The target is a nucleoside 2-deoxyribosyltransferase from Atopobiaceae, an enzyme that moves deoxyribose between nucleobases.

Target sequence: MSETKPEDVFRGEQCFISGPVTGVENRNKPAFDAVKKWLLYEGAEVAYNPTEDINPDISWEEAMRTCIRVLAEYPFSVLVCLPGSLESSGSTLEQSIAEALDMKIVYLDQSAVDKLKAEVGV

The site is a largely helical surface flanked by a strand and loops, and the binder is a 120-residue nanobody. Every structure and every effect on binding described here comes from computation, not experiment.

Starting nanobody: DVQLVESGGGLVQAGGSLGLSCAASGTLNLKGLVGWYRQAPGKQREMVATSFFGGYTPYADSAKGRFTISRDNAKNTVYLQMNSLKPEDTAVYYCNYLDLDKPGDGGLYWGQGTQVTVSS

Computed backbone of the complex, before any changes:
Amino acid sequence: MSETKPEDVFRGEQCFISGPVTGVENRNKPAFDAVKKWLLYEGAEVAYNPTEDINPDISWEEAMRTCIRVLAEYPFSVLVCLPGSLESSGSTLEQSIAEALDMKIVYLDQSAVDKLKAEVGV
Amino acid sequence: DVQLVESGGGLVQAGGSLGLSCAASGTLNLKGLVGWYRQAPGKQREMVATSFFGGYTPYADSAKGRFTISRDNAKNTVYLQMNSLKPEDTAVYYCNYLDLDKPGDGGLYWGQGTQVTVSS
């Protein structure tokens, strides 16, 4: 439970979790999983974790097509960017699309994600 | 291989204007995405504006109506015109370029940043 925010930023929101996967240990799944649990605890209506949907055996292009399809077809309101998103082509593209879709973009820092991973045991 | 160099930053009074430039050392792909991000003191870097290859230019809420992104493909240069500046616009501004013809992270390029300081 980091800070009690004056506003419920994620309550009732439809969140898409964005971040680096390629080249990260365990496909960065512990970070994605921890942030998903945290968003739901904070009251998000949906917290989409792309690492749950994407088979690790498919190509980068196929994975990217899936993420873009989901991002466009579901009425997401918030893009939640993990640390390392600024060095990820996939996340950078998702950020551009999110801006085009008038979504709010929230950037998480490494210390916040590390704390969340420890709290949920991942 | 592309290198991006920002310029045009500086100190400006609130309500003033600045034009930022981002010069690319290589040819920018017409299908690539260009963008401006900023990092205020103590905050994470965040998107300010992007320009899609079709000319669509979405902006973050904080920039709408005040900032204009543009690109000059002949000069390999991306611009950010900033008007009606506020103290909260104080940040290091970065341009980036994403070449969609390159797989993975090899198509993503960042500039070194240029400081914008808006005094009250």

Residues are numbered sequentially along each chain, not by an antibody scheme. At the outset, the nanobody's CDR2 lies against target residues S96 to A100, and its CDR3 against target E87 to L93. Its framework reaches target L86, Q95, D102 and Y107, among others. All substitutions are in the nanobody, and each design is built on and compared with the incumbent, the best design so far.

## Design 1

The interaction made by the L98->I + G106->Y + G107->A variant is predicted to lose strength against the incumbent. In CDR3, L98 packs on target S89 and L93, while both glycines graze target S89. Enlarging the glycines may crowd the loop, but the variant has no reliable pose in which to check this. The starting design stays.

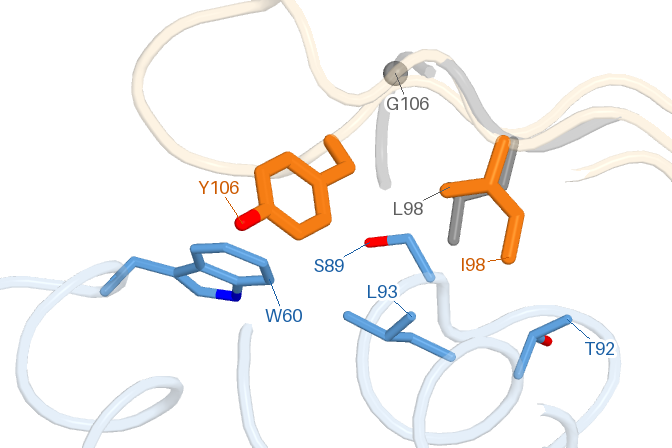
L98->I and G106->Y near target S89, T92 and L93, with old side chains gray, new ones orange and target residues blue. Dashes in these pictures mark polar contacts in a single prediction; the description keeps to bonds found in a majority of the models.

## Design 2

P58->I + L100->K is expected to be a much weaker binder than the incumbent. Binder P58 rests on target E99 and A100, and binder L100 on target L93. The new pose is uncertain, although a charged lysine is a plausibly poor partner for that nonpolar leucine.

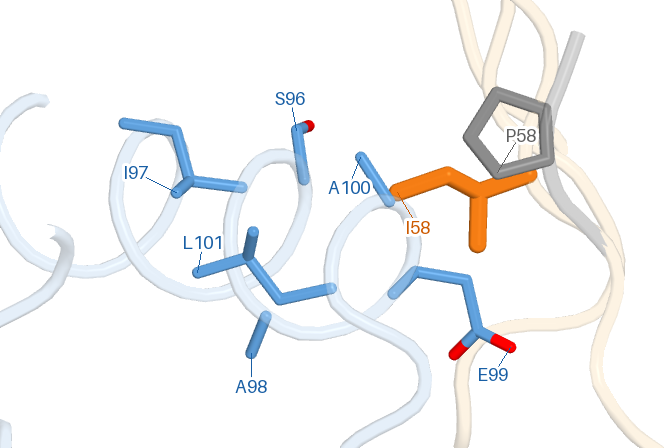
P58->I near target E99 and A100, with the variant laid onto the earlier design's pose.

## Design 3

Y56->F + D105->A greatly weakens predicted binding. In the incumbent, Y56 hydrogen-bonds to the backbone of target A100, and D105 to that of target S89. Neither new side chain can form such a bond. With two changes and no dependable pose, however, the cause remains open.

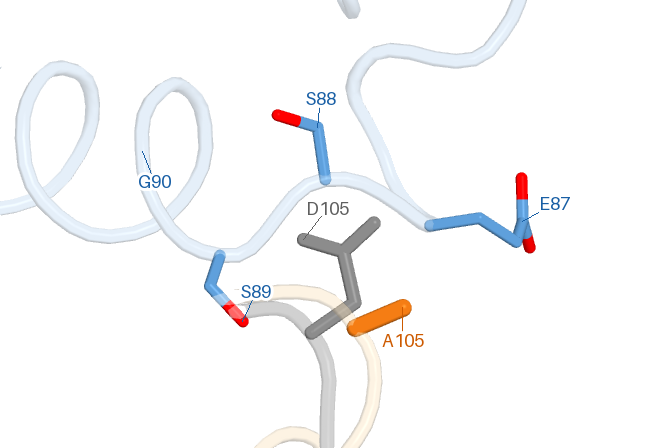
D105->A beside target E87, S88 and S89.

## Design 4

In the L30->D + F52->I + Y56->I variant, modelled recognition of the target is poorer than in the incumbent. L30 has no steady target contact, but F52 covers target S96, I97 and A100, and Y56 also lies on target A100. Losing both rings may leave this helix less well covered, though the variant cannot be placed with confidence.

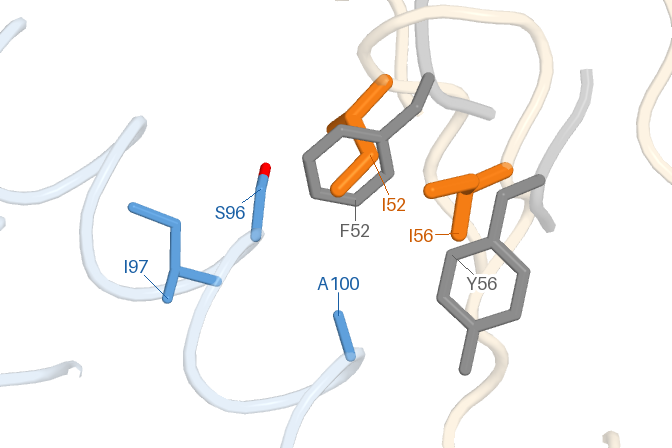
F52->I and Y56->I facing target S96, I97 and A100.

## Design 5

The interaction made by the T50->K + F52->Y + Y59->I + G106->Y variant is predicted to lose much of its strength. T50 hydrogen-bonds to target S96, with F52 packed alongside, whereas Y59 and G106 only brush the target. A long lysine may not fit the threonine's niche, but no trustworthy pose emerges to separate the four changes.

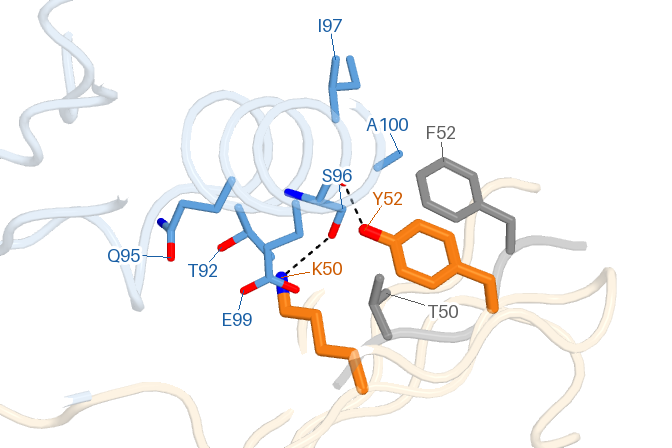
F52->Y and T50->K near target Q95, S96, I97 and E99.

## Design 6

Y59->A is predicted to be a stronger binder than the incumbent. Both tyrosine and alanine make only glancing contact with target E99, so the contacts do not explain the gain. The ring appears dispensable at this CDR2 position, and the variant becomes the incumbent.

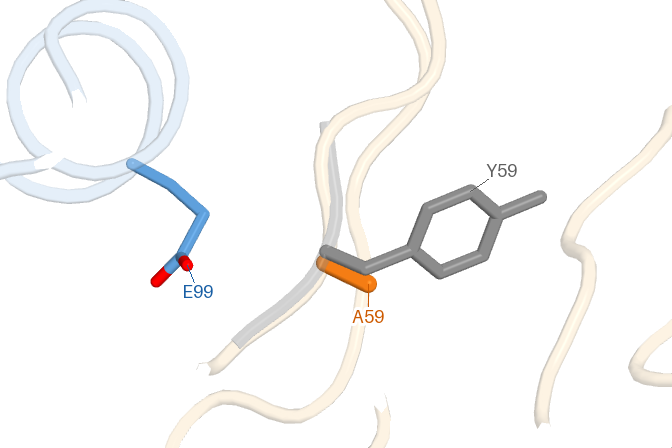
Y59->A beside target E99.

## Design 7

L33->T + L100->V + D105->R + L108->S sharply weakens computed binding. In the incumbent, L33 skims target L93 and S96, L100 packs on target L93, D105 bonds to target S89, and L108 lies across target E87, S88 and T92. Shrinking three leucines removes considerable nonpolar surface, a possible cause that the uncertain pose cannot confirm.

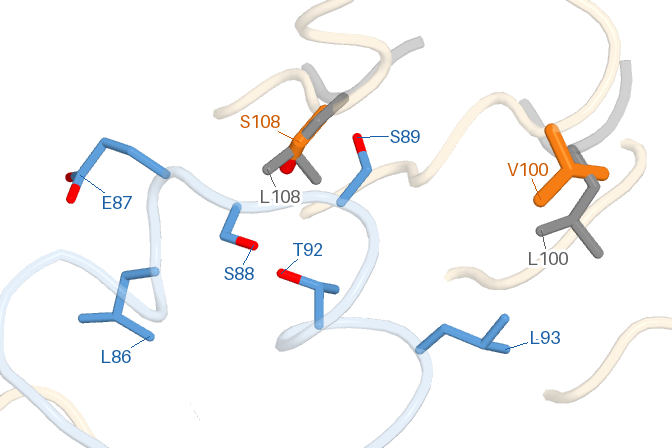
L108->S and L100->V near target E87, T92 and L93, with the variant laid onto the earlier design's pose.

## Design 8

In the L33->V variant, predicted recognition of the target about equals that of the incumbent. Valine, like leucine, only just reaches target L93 and S96, which suggests that either suits this peripheral CDR1 position. The substitution is not carried forward from this design.

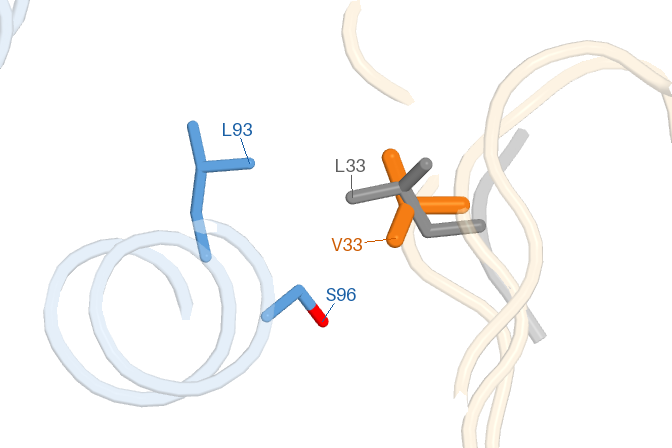
L33->V near target L93 and S96.

## Design 9

The interaction made by the D105->G variant is computed to gain strength over the incumbent. Binder G105 bonds to target S89 through its own backbone, replacing the aspartate's bond, and binder G104 switches its backbone bond from target S89 to target E61. Binder F52 loses contact with target I97, and L108 with target S88.

Glycine allows backbone shapes that other residues resist, so it may let CDR3 settle against both target residues. It also removes a negative charge from an acidic neighbourhood. This variant is the new incumbent.

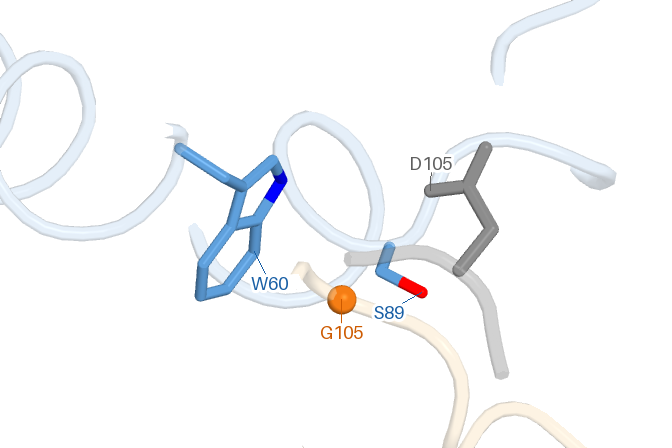
D105->G near target W60 and S89, with the old binder laid onto the new pose.

## Design 10

F52->I is expected to bind more weakly than the incumbent. Isoleucine keeps target S96 and picks up I97, but no longer reaches A100. Binder Y56 also loses its hydrogen bond and packing with target A100, and P58 loses target E99. In this setting, the phenylalanine seems to help seat its CDR2 neighbours, and it stays.

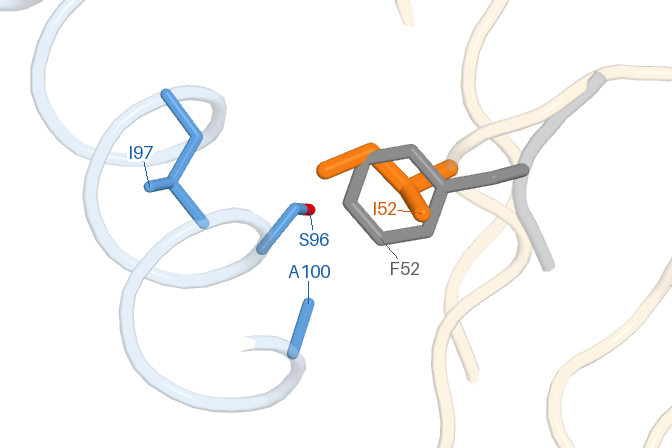
F52->I facing target S96, I97 and A100.

## Design 11

P58->G + G104->I greatly weakens modelled binding. Glycine removes the side chain that rests on target E99 and A100, while isoleucine adds branched bulk where the CDR3 backbone bonds to target E61. Either could be costly, and the pose is too uncertain to tell.

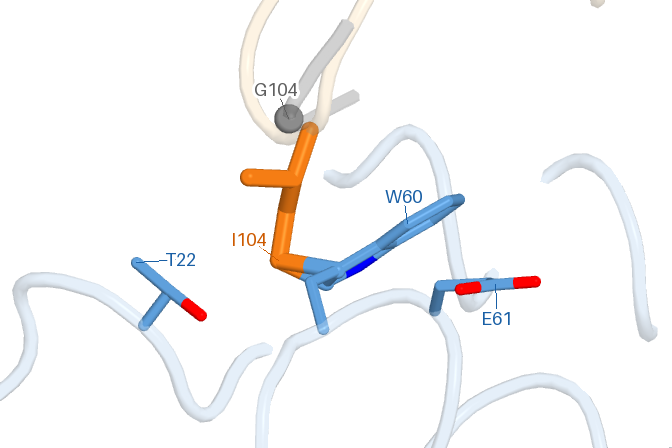
G104->I near target T22, W60 and E61.

## Design 12

In the L33->V + P58->A variant, predicted recognition is improved over the incumbent. V33 remains marginal, A58 keeps the proline's packing on target E99 and A100, and F52 regains target I97. Because L33->V alone made little difference on an earlier incumbent, A58 is the likelier contributor, perhaps by relaxing the backbone while preserving a small nonpolar contact. Both substitutions are carried forward.

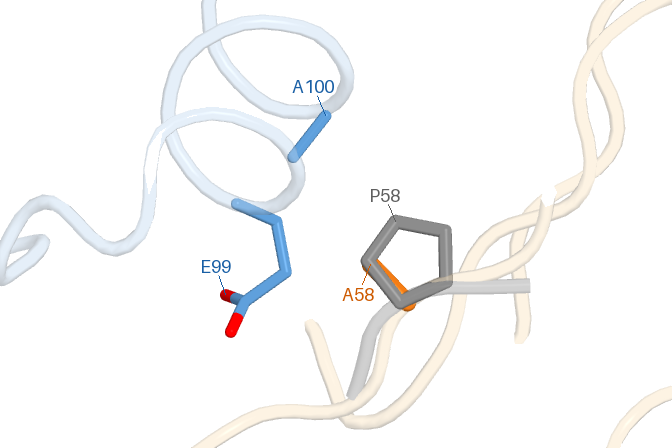
P58->A against target E99 and A100.

## Design 13

The interaction made by the K31->I + G32->S + F52->I + Y56->I variant is predicted to gain strength over the incumbent. Positions 31 and 32 have no steady target contact before or after. I52 packs only on target S96, and I56 merely grazes target A100, without the tyrosine's hydrogen bond. Elsewhere, binder L100 picks up packing on target L93, a contact also seen at the start.

Thinner CDR2 contacts do not readily explain a gain. The same two isoleucines appeared in the unfavorable design 4, so their effect probably depends on the surrounding residues. All four substitutions enter the incumbent.

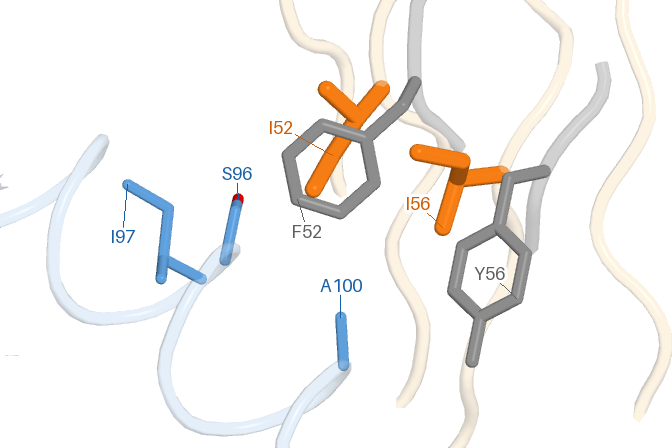
F52->I and Y56->I beside target S96, I97 and A100.

## Design 14

A58->S + L98->F + G105->T + L108->F is predicted to be a far weaker binder than the incumbent. It puts rings in place of leucines that pack on target S89, L93, E87 and T92, restricts the backbone at binder position 105, and adds a hydroxyl at 58. Crowding in CDR3 is a reasonable guess, but no convincing pose is available.

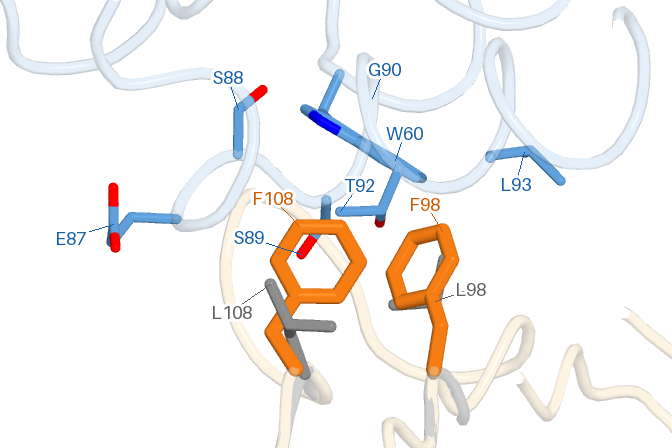
L108->F and L98->F near target E87, S89, T92 and L93, with the variant laid onto the earlier design's pose.

## Design 15

N29->S + L30->D + K102->I improves computed binding. None of these positions touches the target steadily, before or after, but binder L100 now packs on target W60. Leucine suits that broad aromatic surface, and the substitutions may bring the two together indirectly by adjusting the loops. No single change can be credited, and all three are kept.

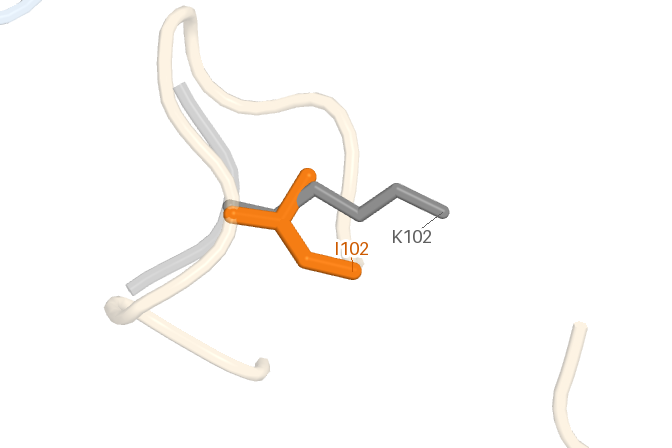
K102->I, with no target residue close enough to be drawn.

## Design 16

In the I56->F + A59->Y + G105->D variant, modelled recognition is much poorer than in the incumbent. F56 packs on target A100, Y59 grazes target E99, and D105 bonds to the backbone of target S89. Binder G104 returns from target E61 to S89, L108 regains target S88, and P103 meets target W60. Meanwhile, binder L100 loses target W60 and T50 loses target E99. The added contacts evidently do not compensate, though the variant also undoes two substitutions that each helped alone.

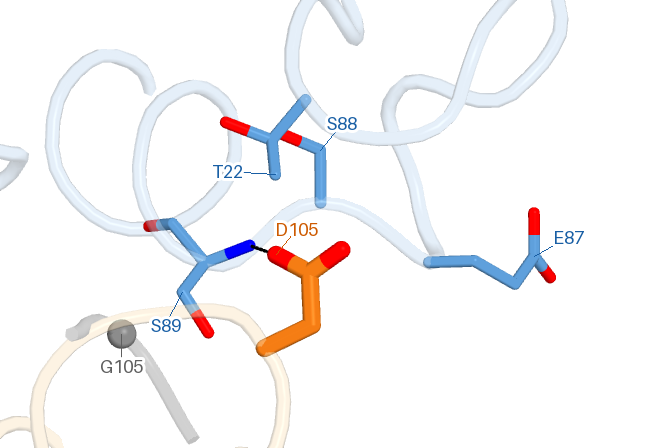
G105->D near target E87, S88 and S89, with the old binder laid onto the new pose.

## Design 17

The interaction made by the V34->T + I102->K + G105->D variant is predicted to lose strength against the incumbent. Binder positions 34 and 102 make no steady target contact in either form. D105 again bonds to the backbone of target S89, while G104 leaves target E61 for S89 and L100 loses target W60. Binder L98 gains target T92 and L108 gains target S88. The recurring shift suggests that aspartate at 105 steers CDR3 into a less favorable arrangement.

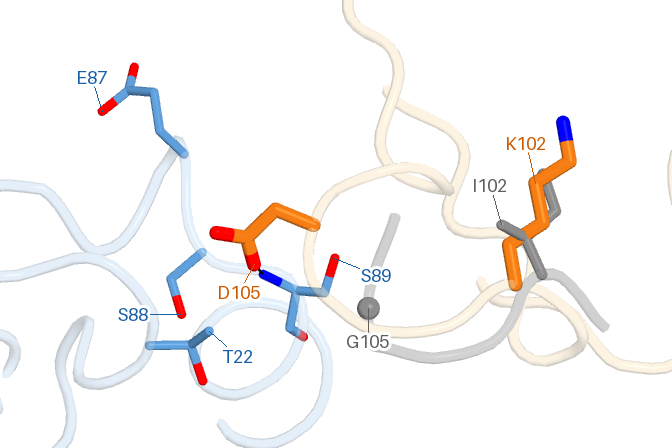
G105->D and I102->K, shown with target E87, S88 and S89 and the old binder laid onto the new pose.

## Design 18

L108->D is expected to be a much weaker binder than the incumbent. The leucine packs on target E87 and T92, whereas aspartate offers little nonpolar surface and would bring a negative charge close to that glutamate. The pose is unreliable, so this mechanism is an inference, but here the loss follows from a single substitution.

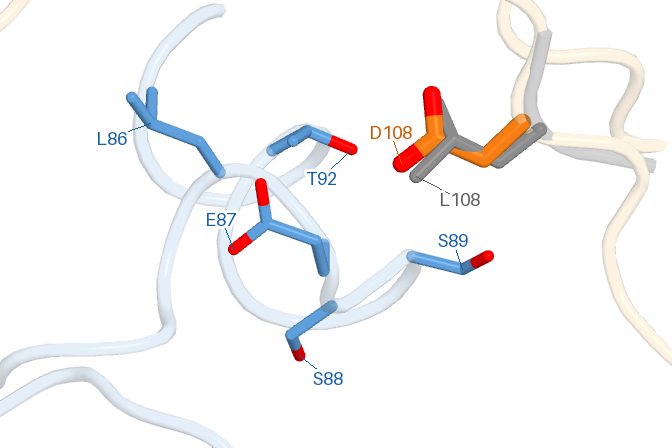
L108->D near target E87 and T92, with the variant laid onto the earlier design's pose.

## What the target asks of a binder

The best design overall is design 15, which has a confidently modelled interface and is predicted to bind far better than the start. It carries N29->S + L30->D + K31->I + G32->S + L33->V + F52->I + Y56->I + P58->A + Y59->A + K102->I + D105->G.

Final nanobody: DVQLVESGGGLVQAGGSLGLSCAASGTLSDISVVGWYRQAPGKQREMVATSIFGGITAAADSAKGRFTISRDNAKNTVYLQMNSLKPEDTAVYYCNYLDLDIPGGGGLYWGQGTQVTVSS

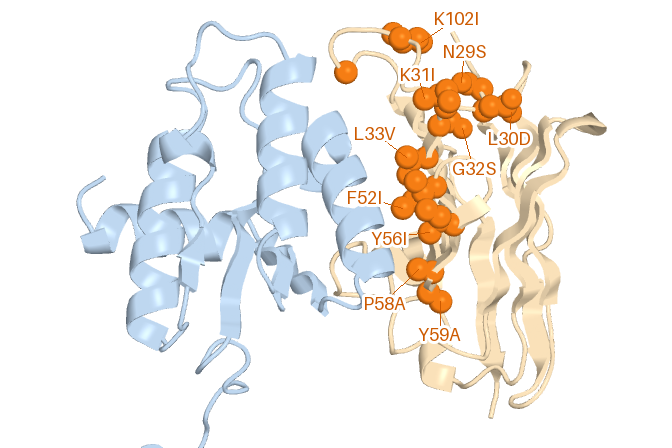
The final complex, with the target pale blue, the binder pale orange and side chains that differ from the start as orange spheres.

The predictions favor a CDR3 that combines nonpolar packing with backbone hydrogen bonds. Its leucines at 98, 100 and 108 cover target W60, E87, S89, T92 and L93, while its glycines at 104 and 105 bond to target E61 and S89. In CDR2, they favor modest side chains: T50 bonding to target S96, A58 on target E99 and A100, and alanine at 59. Isoleucines at binder positions 52 and 56 are favored only in combination with other changes.

The framework supplies contacts that no design varies. Binder Y37, R45 and W110 surround target L86, M47 lies on target Q95, S96 and E99, and K64 forms a salt bridge with target D102.

The clearest features to avoid are aspartates at binder positions 105 and 108. On the weaker evidence of combined substitutions, the predictions also disfavor replacing the CDR3 leucines, enlarging its glycines, or placing lysine at binder position 50.